# A minibinder for an Hpt domain-containing protein

The target was an Hpt domain-containing protein from unclassified Acaryochloridaceae, possibly one domain of a longer chain: MSLGPIDHHQLQEYSQGDLVFEQELLALFIADTQQHLEQLQGAVTQQEWETAREVAHHIKGASGHVGAQVMSRIAAQLETQSQQQQPLDLLFQDLQTAYTAVILWVANQPQNIIPPG

The starting design was a minibinder of 67 residues: SELERILRAWNLSSPVQAGIAVFQIIQAARRGQVDPGDAERAIEDIASNLPPEFGELIRRHVRKVQQ

A model of the two together, with the target as the first chain:
């Protein structure tokens, strides 16, 4: 499957081949998303729908910018389901799984994150 | 100005978007499209308005690509 957890073409559009920039941007994304996933877990548990919507919206945008397309799609679904006050547990589990895939990918291949050619 | 265009294009309270904005500012300064002093000041403002962990990551990146 050519679809990894990070779409290199999208990340490369911002980086123009700068491997240090790509590494730093992914570090920002990982740290920011970890904090937001903790907030989202609390909101899901306590049925805080507006908080869940706002946090999902943030994760959707950040994921989209770094090329984490699976995460962005799941976060978009969470945003919609929060607005409709529909159950969030399964989508949240899917988002955590997708985030874990990004974490493992970055941790296992830091030097190889970016080779576009 | 090119700097104003970059600053308006991104949500600077988002650490990811702030990182992208900083990269674009650095590249614009290298191309002579942004005054280096204005670029340095804008980058510090971005970093200082983020939580400290994210501001520090941005500053480390700037030091690595210095000039």
């Amino acid at each position: 499957m050519s679809l990894g957890p990070i779409d290199h073409h999208q990340l490369q559009e911002y980086s123009q081949g700068d491997l240090v920039f790509e590494q730093e941007l992914l570090a920002l994304f990982i740290a920011d998303t970890q904090q937001h996933l903790e907030q989202l877990q609390g909101a899901v548990t306590q049925q805080e729908w507006e908080t869940a919507r706002e946090v999902a919206h943030h994760i959707k945008g950040a994921s989209g910018h770094v090329g984490a397309q699976v995460m962005s799609r799941i976060a978009a679904q969470l945003e919609t389901q929060s607005q409709q006050q529909q159950p969030l547990d399964l989508l949240f589990q899917d988002l955590q799984t997708a985030y874990t895939a990004v974490i493992l990918w970055v941790a296992n291949q830091p030097q190889n994150i970016i080779p576009p050619g | 100005s090119e700097l104003e265009r970059i600053l308006r294009a991104w949500n600077l309270s988002s650490p990811v978007q702030a990182g992208i904005a900083v990269f674009q500012i650095i590249q614009a300064a290298r191309r002579g499209q942004v005054d280096p002093g204005d670029a340095e000041r804008a980058i510090e403002d971005i970093a200082s308005n983020l939580p400290p962990e994210f501001g520090e990551l941005i500053r480390r990146h700037v030091r690595k690509v210095q000039q």

The site on the target was almost entirely helical. It offered a hydrophobic patch made of Phe21, Leu25, Leu28 and Phe29, continuing toward Ala62 and Val66. Around the patch lay Tyr14, Ser15, Val20, Ala31, Gln35, His58 and His65, along with the acidic Asp18, Glu24 and Asp32. The binder met this surface with its helices 2 and 4 and the loop leading into helix 2.

No binding was measured: the structures are models, and each outcome reflects a computed rating of the modelled interface. Every round was made on the best design up to that point, called the baseline, and compared with it.

## Helix 2 and the loop before it

Round 1 put threonine in place of the binder's Ser14, and predicted binding was stronger. The serine, in the loop just ahead of helix 2, had only grazed the target's His58, whereas threonine rested against it. Threonine keeps the hydroxyl and adds a methyl group, which probably filled a little space beside the histidine ring. Thr14 became part of the baseline.

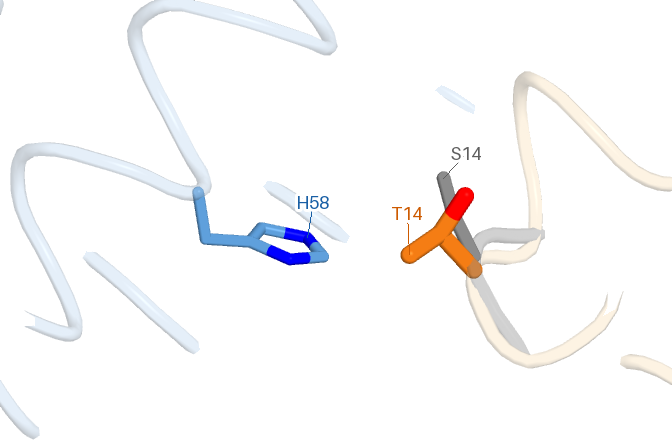
Threonine in place of binder Ser14 beside target His58, with the old side chain in gray, the new one in orange and the target residue in blue. Dashes in these pictures mark polar contacts in a single prediction; the text goes by what most predictions agree on, which may be fewer bonds.

With alanine in place of Arg31 in round 2, the design scored level with the baseline. This binder arginine, far along helix 2, had made only a glancing contact with the target's Gln16, and alanine made no lasting contact at all. The long, charged side chain apparently contributed little from the edge of the site. The swap was not kept.

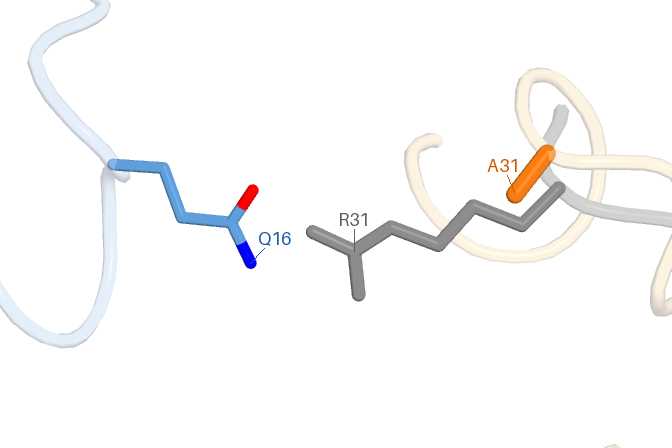
Alanine in place of binder Arg31, with target Gln16.

Round 3 tried isoleucine in place of Gly19, and computed binding went down sharply. The binder's glycine lay on the face of helix 2 that just brushed the target's Phe21, Leu25 and Leu28. With isoleucine, the binder could no longer be placed reliably on the target. Such greasy neighbors might seem to invite a hydrophobic side chain, but the likelier reading is that the helix passed too close to leave room for a branched one. Gly19 stayed.

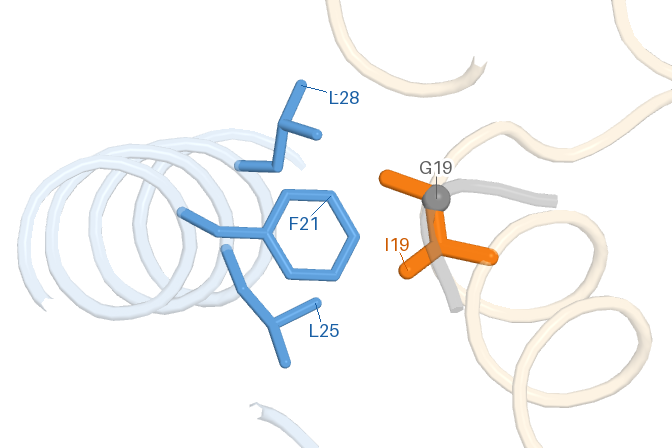
Isoleucine in place of binder Gly19, with target Phe21, Leu25 and Leu28.

Round 4 combined asparagine in place of Val16 with threonine in place of Phe23, and the result was expected to be a much weaker binder. Val16 had sat against the target's Phe29 and Ala62, while Phe23, two turns along helix 2, had lain against Tyr14, Ser15 and Phe21. The variant had no dependable modelled position on the target. One swap brought a polar amide to a nonpolar spot and the other removed a broad aromatic surface, so either could have done the damage. Both were discarded.

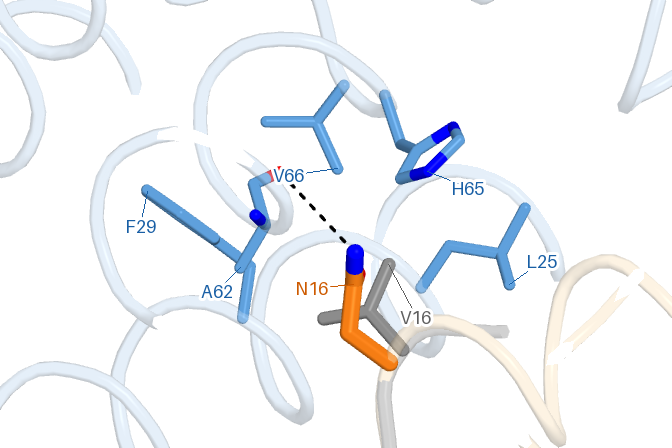
Asparagine in place of binder Val16, with target Leu25, Phe29, Ala62, His65 and Val66.

Alanine in place of Ile20, in round 5, scored far below the baseline. The binder's isoleucine had reached from the middle of helix 2 to the target's Tyr14, Leu25 and His65, and without it the arrangement of the complex became uncertain. A lone methyl group presumably could not fill the space between those side chains. Ile20 was retained, so adjacent positions on this helix appeared to have opposite needs, with clearance at 19 and bulk at 20.

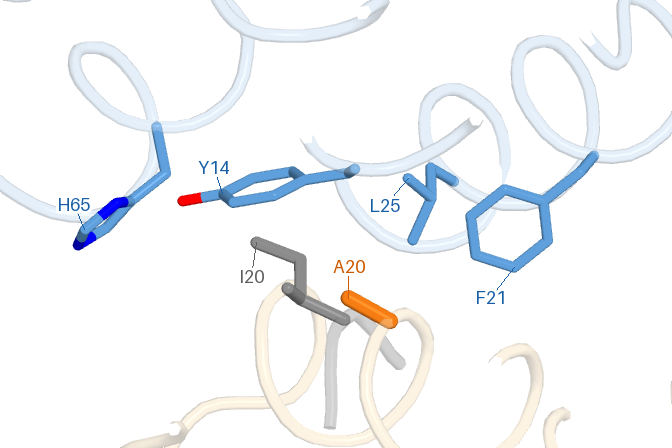
Alanine in place of binder Ile20, with target Tyr14, Phe21, Leu25 and His65.

## Around the target's Phe21

Round 6 introduced tyrosine in place of Phe23 and isoleucine in place of Leu57, and computed binding went up. The binder's Phe23 had touched the target's Tyr14, Ser15 and Phe21. Tyrosine stayed against Ser15 and Phe21, traded Tyr14 for Asp18, and formed a hydrogen bond to the backbone of Ser15. On helix 4, Ile57 met the target's Leu28 just as leucine had.

Elsewhere, the binder's Val16 lost touch with Ala62, and its Lys64 lost a salt bridge to Glu24. The new hydrogen bond was the most visible gain, but the swaps came together and neither could be credited alone. Both entered the baseline.

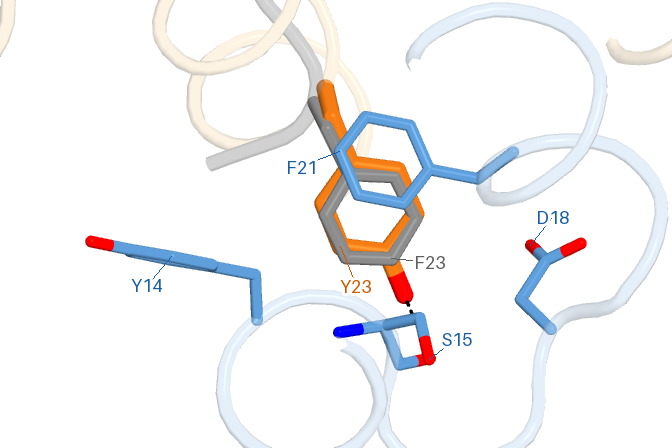
Tyrosine in place of binder Phe23, with target Tyr14, Ser15, Asp18 and Phe21.

In round 7, phenylalanine in place of Tyr23 and glutamine in place of His61 left predicted binding about the same. Phenylalanine gave up the hydrogen bond but kept the ring against the target's Ser15, Asp18 and Phe21. On helix 4, His61 had touched the target's Val20, Phe21 and Glu24; glutamine held on to Phe21 and Glu24, and the binder's Lys64 regained its salt bridge to Glu24. The swaps may each have been neutral, or their effects may have cancelled. Neither was carried forward.

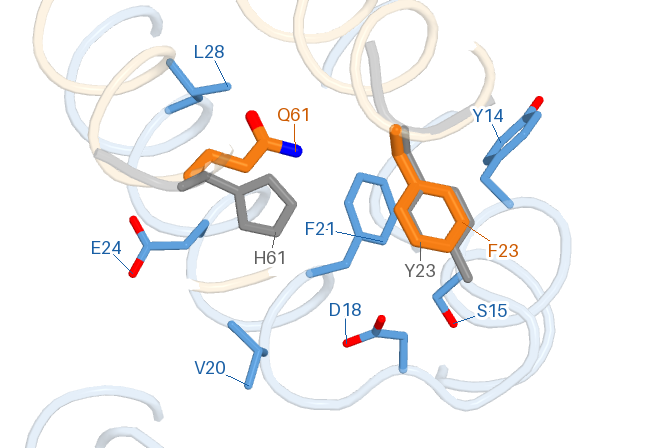
Phenylalanine in place of binder Tyr23 and glutamine in place of His61, with target residues including Ser15, Asp18, Val20, Phe21 and Glu24.

Round 8 put methionine in place of His61, and predicted binding was much stronger. Like glutamine, methionine touched the target's Phe21 and Glu24 and let go of Val20, so the identity of its partners did not explain the gain. Its flexible, nonpolar chain probably fitted the phenylalanine ring and the carbon stem of the glutamate better than a polar side chain could. The binder's Arg60 also formed a salt bridge with Glu24, and Tyr23 added a hydrogen bond to the target's Asp18, either of which may have helped. Met61 joined the baseline.

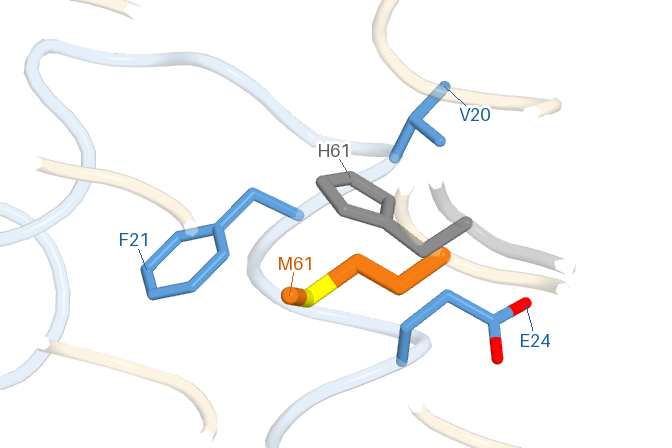
Methionine in place of binder His61, with target Val20, Phe21 and Glu24.

Round 9 tested phenylalanine in place of Tyr23 on its own, and the design scored about even with the baseline. The hydrogen bonds to the target's Ser15 backbone and Asp18 disappeared, while the ring still lay against Ser15, Asp18 and Phe21. In this setting the ring seemed to do the work, perhaps because water could satisfy those polar groups just as well. That cast doubt on the hydroxyl as the source of the gain in round 6, although Ile57 was never tested alone. Tyr23 remained.

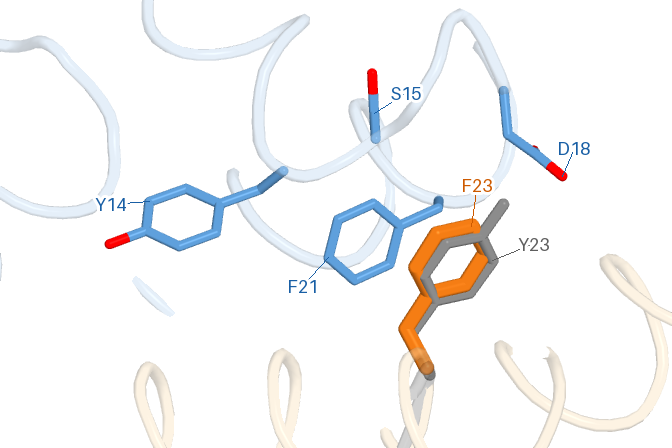
Phenylalanine in place of binder Tyr23, with target Tyr14, Ser15, Asp18 and Phe21.

Tryptophan in place of Gly19, the swap in round 10, sent computed binding far down. Where glycine had skimmed the surface, the large ring pressed against the target's Phe21, Glu24, Leu25 and Leu28, and the binder's Gln17 gained a hydrogen bond to His65. However, Ile20 came away from His65, and Tyr23 lost both its contact and its backbone hydrogen bond with Ser15. The tryptophan probably wedged helix 2 out of position, consistent with the crowding inferred for isoleucine. Glycine was kept.

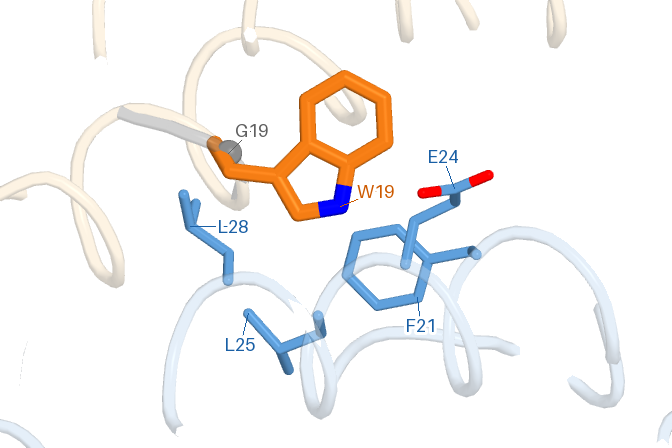
Tryptophan in place of binder Gly19, with target Phe21, Glu24, Leu25 and Leu28.

## The rim at Gln35, Asp32 and His65

Round 11 placed tyrosine at the binder's position 53, in place of glutamate, with no appreciable change in predicted binding. Glu53, near the start of helix 4, had formed a hydrogen bond with the target's Gln35, and tyrosine leaned on Ala31 instead. Either the two interactions were worth about the same or neither counted for much at this outer position. The baseline kept Glu53.

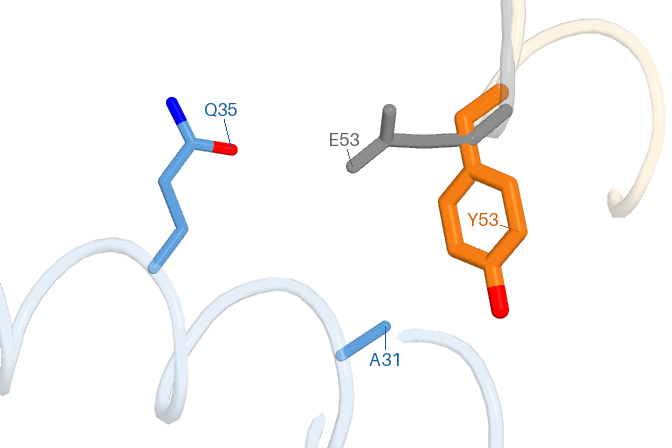
Tyrosine in place of binder Glu53, with target Ala31 and Gln35.

With leucine in place of Pro15, the round 12 design was expected to be a weaker binder. The proline sat at the beginning of helix 2, against the target's Asp32. Leucine kept that contact and also reached Leu28, while the binder's Lys64 settled against Glu24. In exchange, Val16 parted from the target's Val66, Phe54 parted from Leu28, and Glu53 lost its hydrogen bond to Gln35. The larger side chain seemed to win its contact at the expense of other binder residues, and it was dropped.

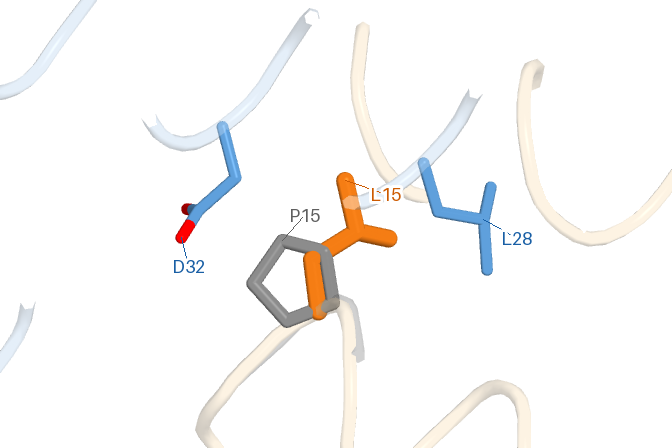
Leucine in place of binder Pro15, with target Leu28 and Asp32.

Lysine in place of Pro15, in round 13, also scored below the baseline. It stayed against the target's Asp32 and formed a salt bridge with it, but the binder's Ile58 lost contact with Leu28. Pairing opposite charges was evidently not enough. Proline's compact, rigid ring suits the first turn of a helix and may have set the local spacing in a way that neither longer chain could. Pro15 stayed.

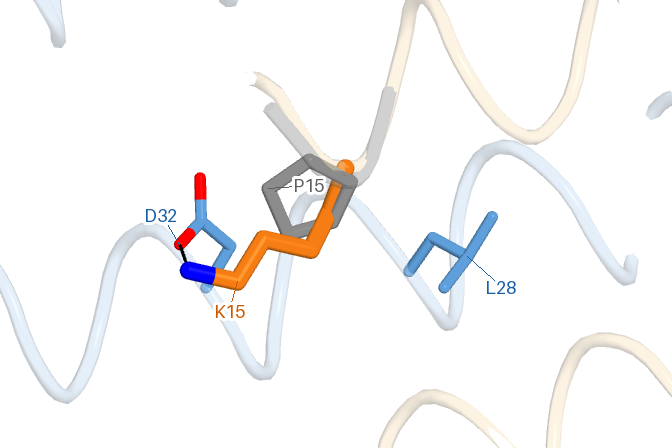
Lysine in place of binder Pro15, with target Leu28 and Asp32.

Round 14 tried tyrosine in place of Gln17, and computed binding held steady. Both side chains, projecting from early in the binder's helix 2, lay against the target's His65. An aromatic ring can pair well with histidine, but this one found no additional partner and brought no evident benefit. It was not adopted.

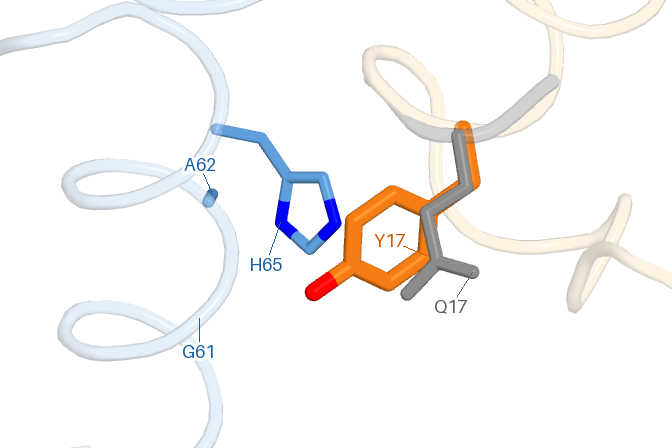
Tyrosine in place of binder Gln17, with target Gly61, Ala62 and His65.

For round 15, asparagine in place of Glu53 gave a design that scored on a par with the baseline. The shorter, neutral side chain made only faint contact with the target's Gln35 where glutamate had made a hydrogen bond, and the binder's Val16 slipped off Val66. Since both asparagine and tyrosine gave up that hydrogen bond without a clear cost, it was probably dispensable. Glu53 was left as it was.

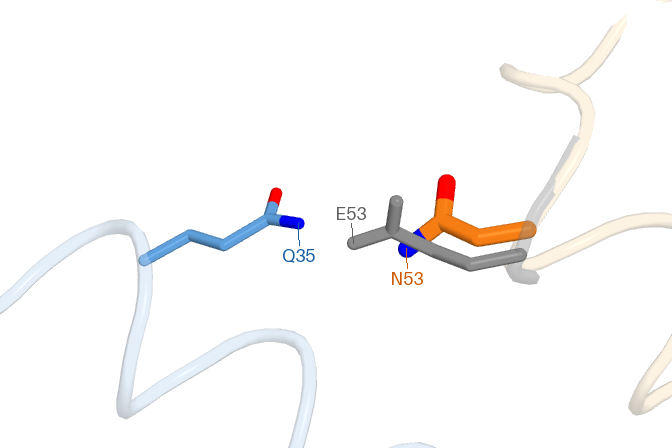
Asparagine in place of binder Glu53, with target Gln35.

Round 16 put aspartate in place of Pro15, and predicted binding was far weaker. Aspartate touched the target's Leu28 and Asp32, bringing a negative charge close to another. The binder's Lys64 gained contact with Glu24, but the links from Val16 to Val66, Glu53 to Gln35 and Ile58 to Leu28 were lost. Repulsion, added to the loss of proline's shape, would explain why this swap fared worse than leucine or lysine. Each of these replacements also cost helix 4 some of its hold on Leu28, and proline again stayed.

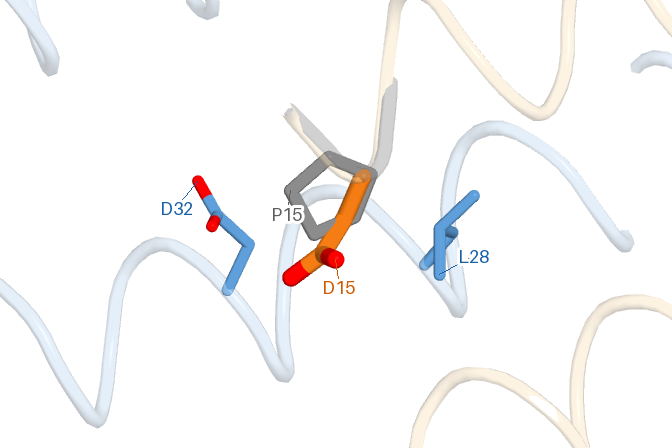
Aspartate in place of binder Pro15, with target Leu28 and Asp32.

Threonine in place of Gln17, in round 17, was expected to be neither a stronger nor a weaker binder. It still reached the target's His65, though the binder's Val16 lost contact with Val66. Glutamine, tyrosine and threonine differ widely in size and shape, which suggested that position 17 needed no precise fit. The baseline was unchanged.

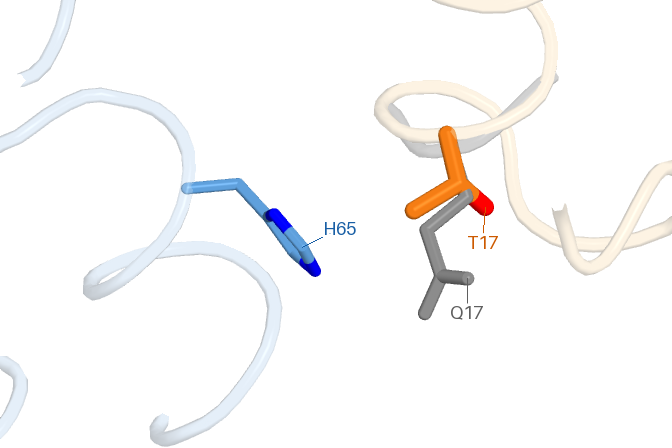
Threonine in place of binder Gln17, with target His65.

## Along helix 4

In round 18, asparagine in place of Met61 scored far below the baseline. Methionine had lain against the target's Phe21 and Glu24, whereas asparagine missed Phe21 and scarcely reached Glu24. The binder's Arg60 also lost its salt bridge to Glu24, and Lys64 came off Val20. Histidine and glutamine had at least reached Phe21, so the series suggested that length secured the contact and a nonpolar chain improved it. Met61 was retained.

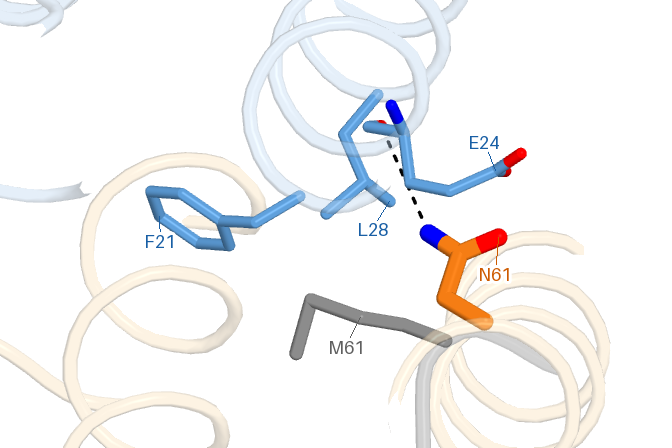
Asparagine in place of binder Met61, with target Phe21, Glu24 and Leu28.

Round 19 tried histidine in place of Phe54, and computed binding stayed about where it was. The binder's phenylalanine had spread across the target's Leu28, Ala31, Asp32 and Gln35. Histidine touched only Asp32, and the neighboring Glu53 lost its hydrogen bond to Gln35. The contacts did not explain why so much could be given up so cheaply, though a polar ring may be a reasonable neighbor for an aspartate. Phe54 was kept.

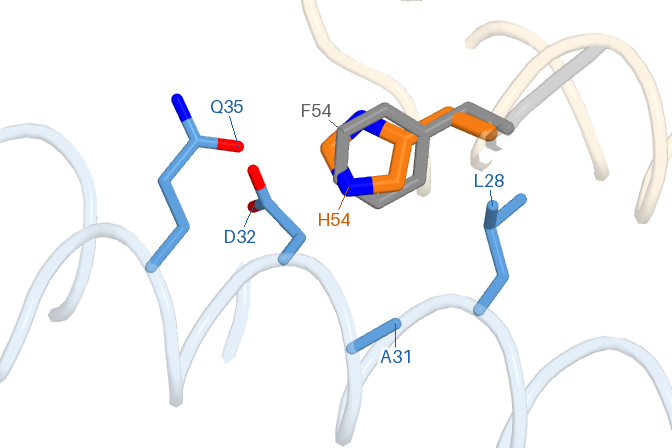
Histidine in place of binder Phe54, with target Leu28, Ala31, Asp32 and Gln35.

## The resulting complex

The best design overall was the one from round 8, carrying Thr14, Tyr23, Ile57 and Met61. It scored far above the starting design, and its interface was modelled with confidence.

Its sequence was: SELERILRAWNLSTPVQAGIAVYQIIQAARRGQVDPGDAERAIEDIASNLPPEFGEIIRRMVRKVQQ

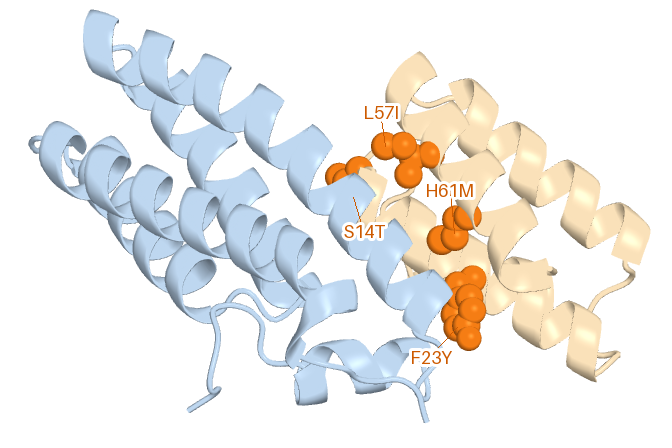
The whole final complex, with the target in pale blue, the binder in pale orange and the side chains that differ from the start as orange spheres.

## What this target wants from a binder

The predictions favored a close nonpolar fit over the target's Phe21, Leu25 and Leu28. On the binder's helix 2, that meant glycine at 19, a substantial hydrophobic side chain at 20, and proline at 15 beside the target's Asp32. Val16 and an aromatic ring at 23 also looked worth keeping, although they were only removed together; phenylalanine and tyrosine served about equally at 23. In the loop, threonine at 14 was preferred to serine against the target's His58.

On helix 4, the clearest predicted gain came from a long, flexible, nonpolar methionine at 61, lying against the target's Phe21 and Glu24. In the final model, the binder's Ile57 and Ile58 covered Leu28, and Arg60 and Lys64 paired with Glu24, but their separate contributions were not tested. Binder positions 17, 31, 53 and 54 tolerated the swaps tried without improving.

The predictions argued against bulk at binder position 19, trimming 20 to alanine, a short polar residue at 61, and replacing Pro15, especially with an acid facing the target's Asp32. They favored keeping both helices closely seated over adding a contact or salt bridge that disturbed its neighbors.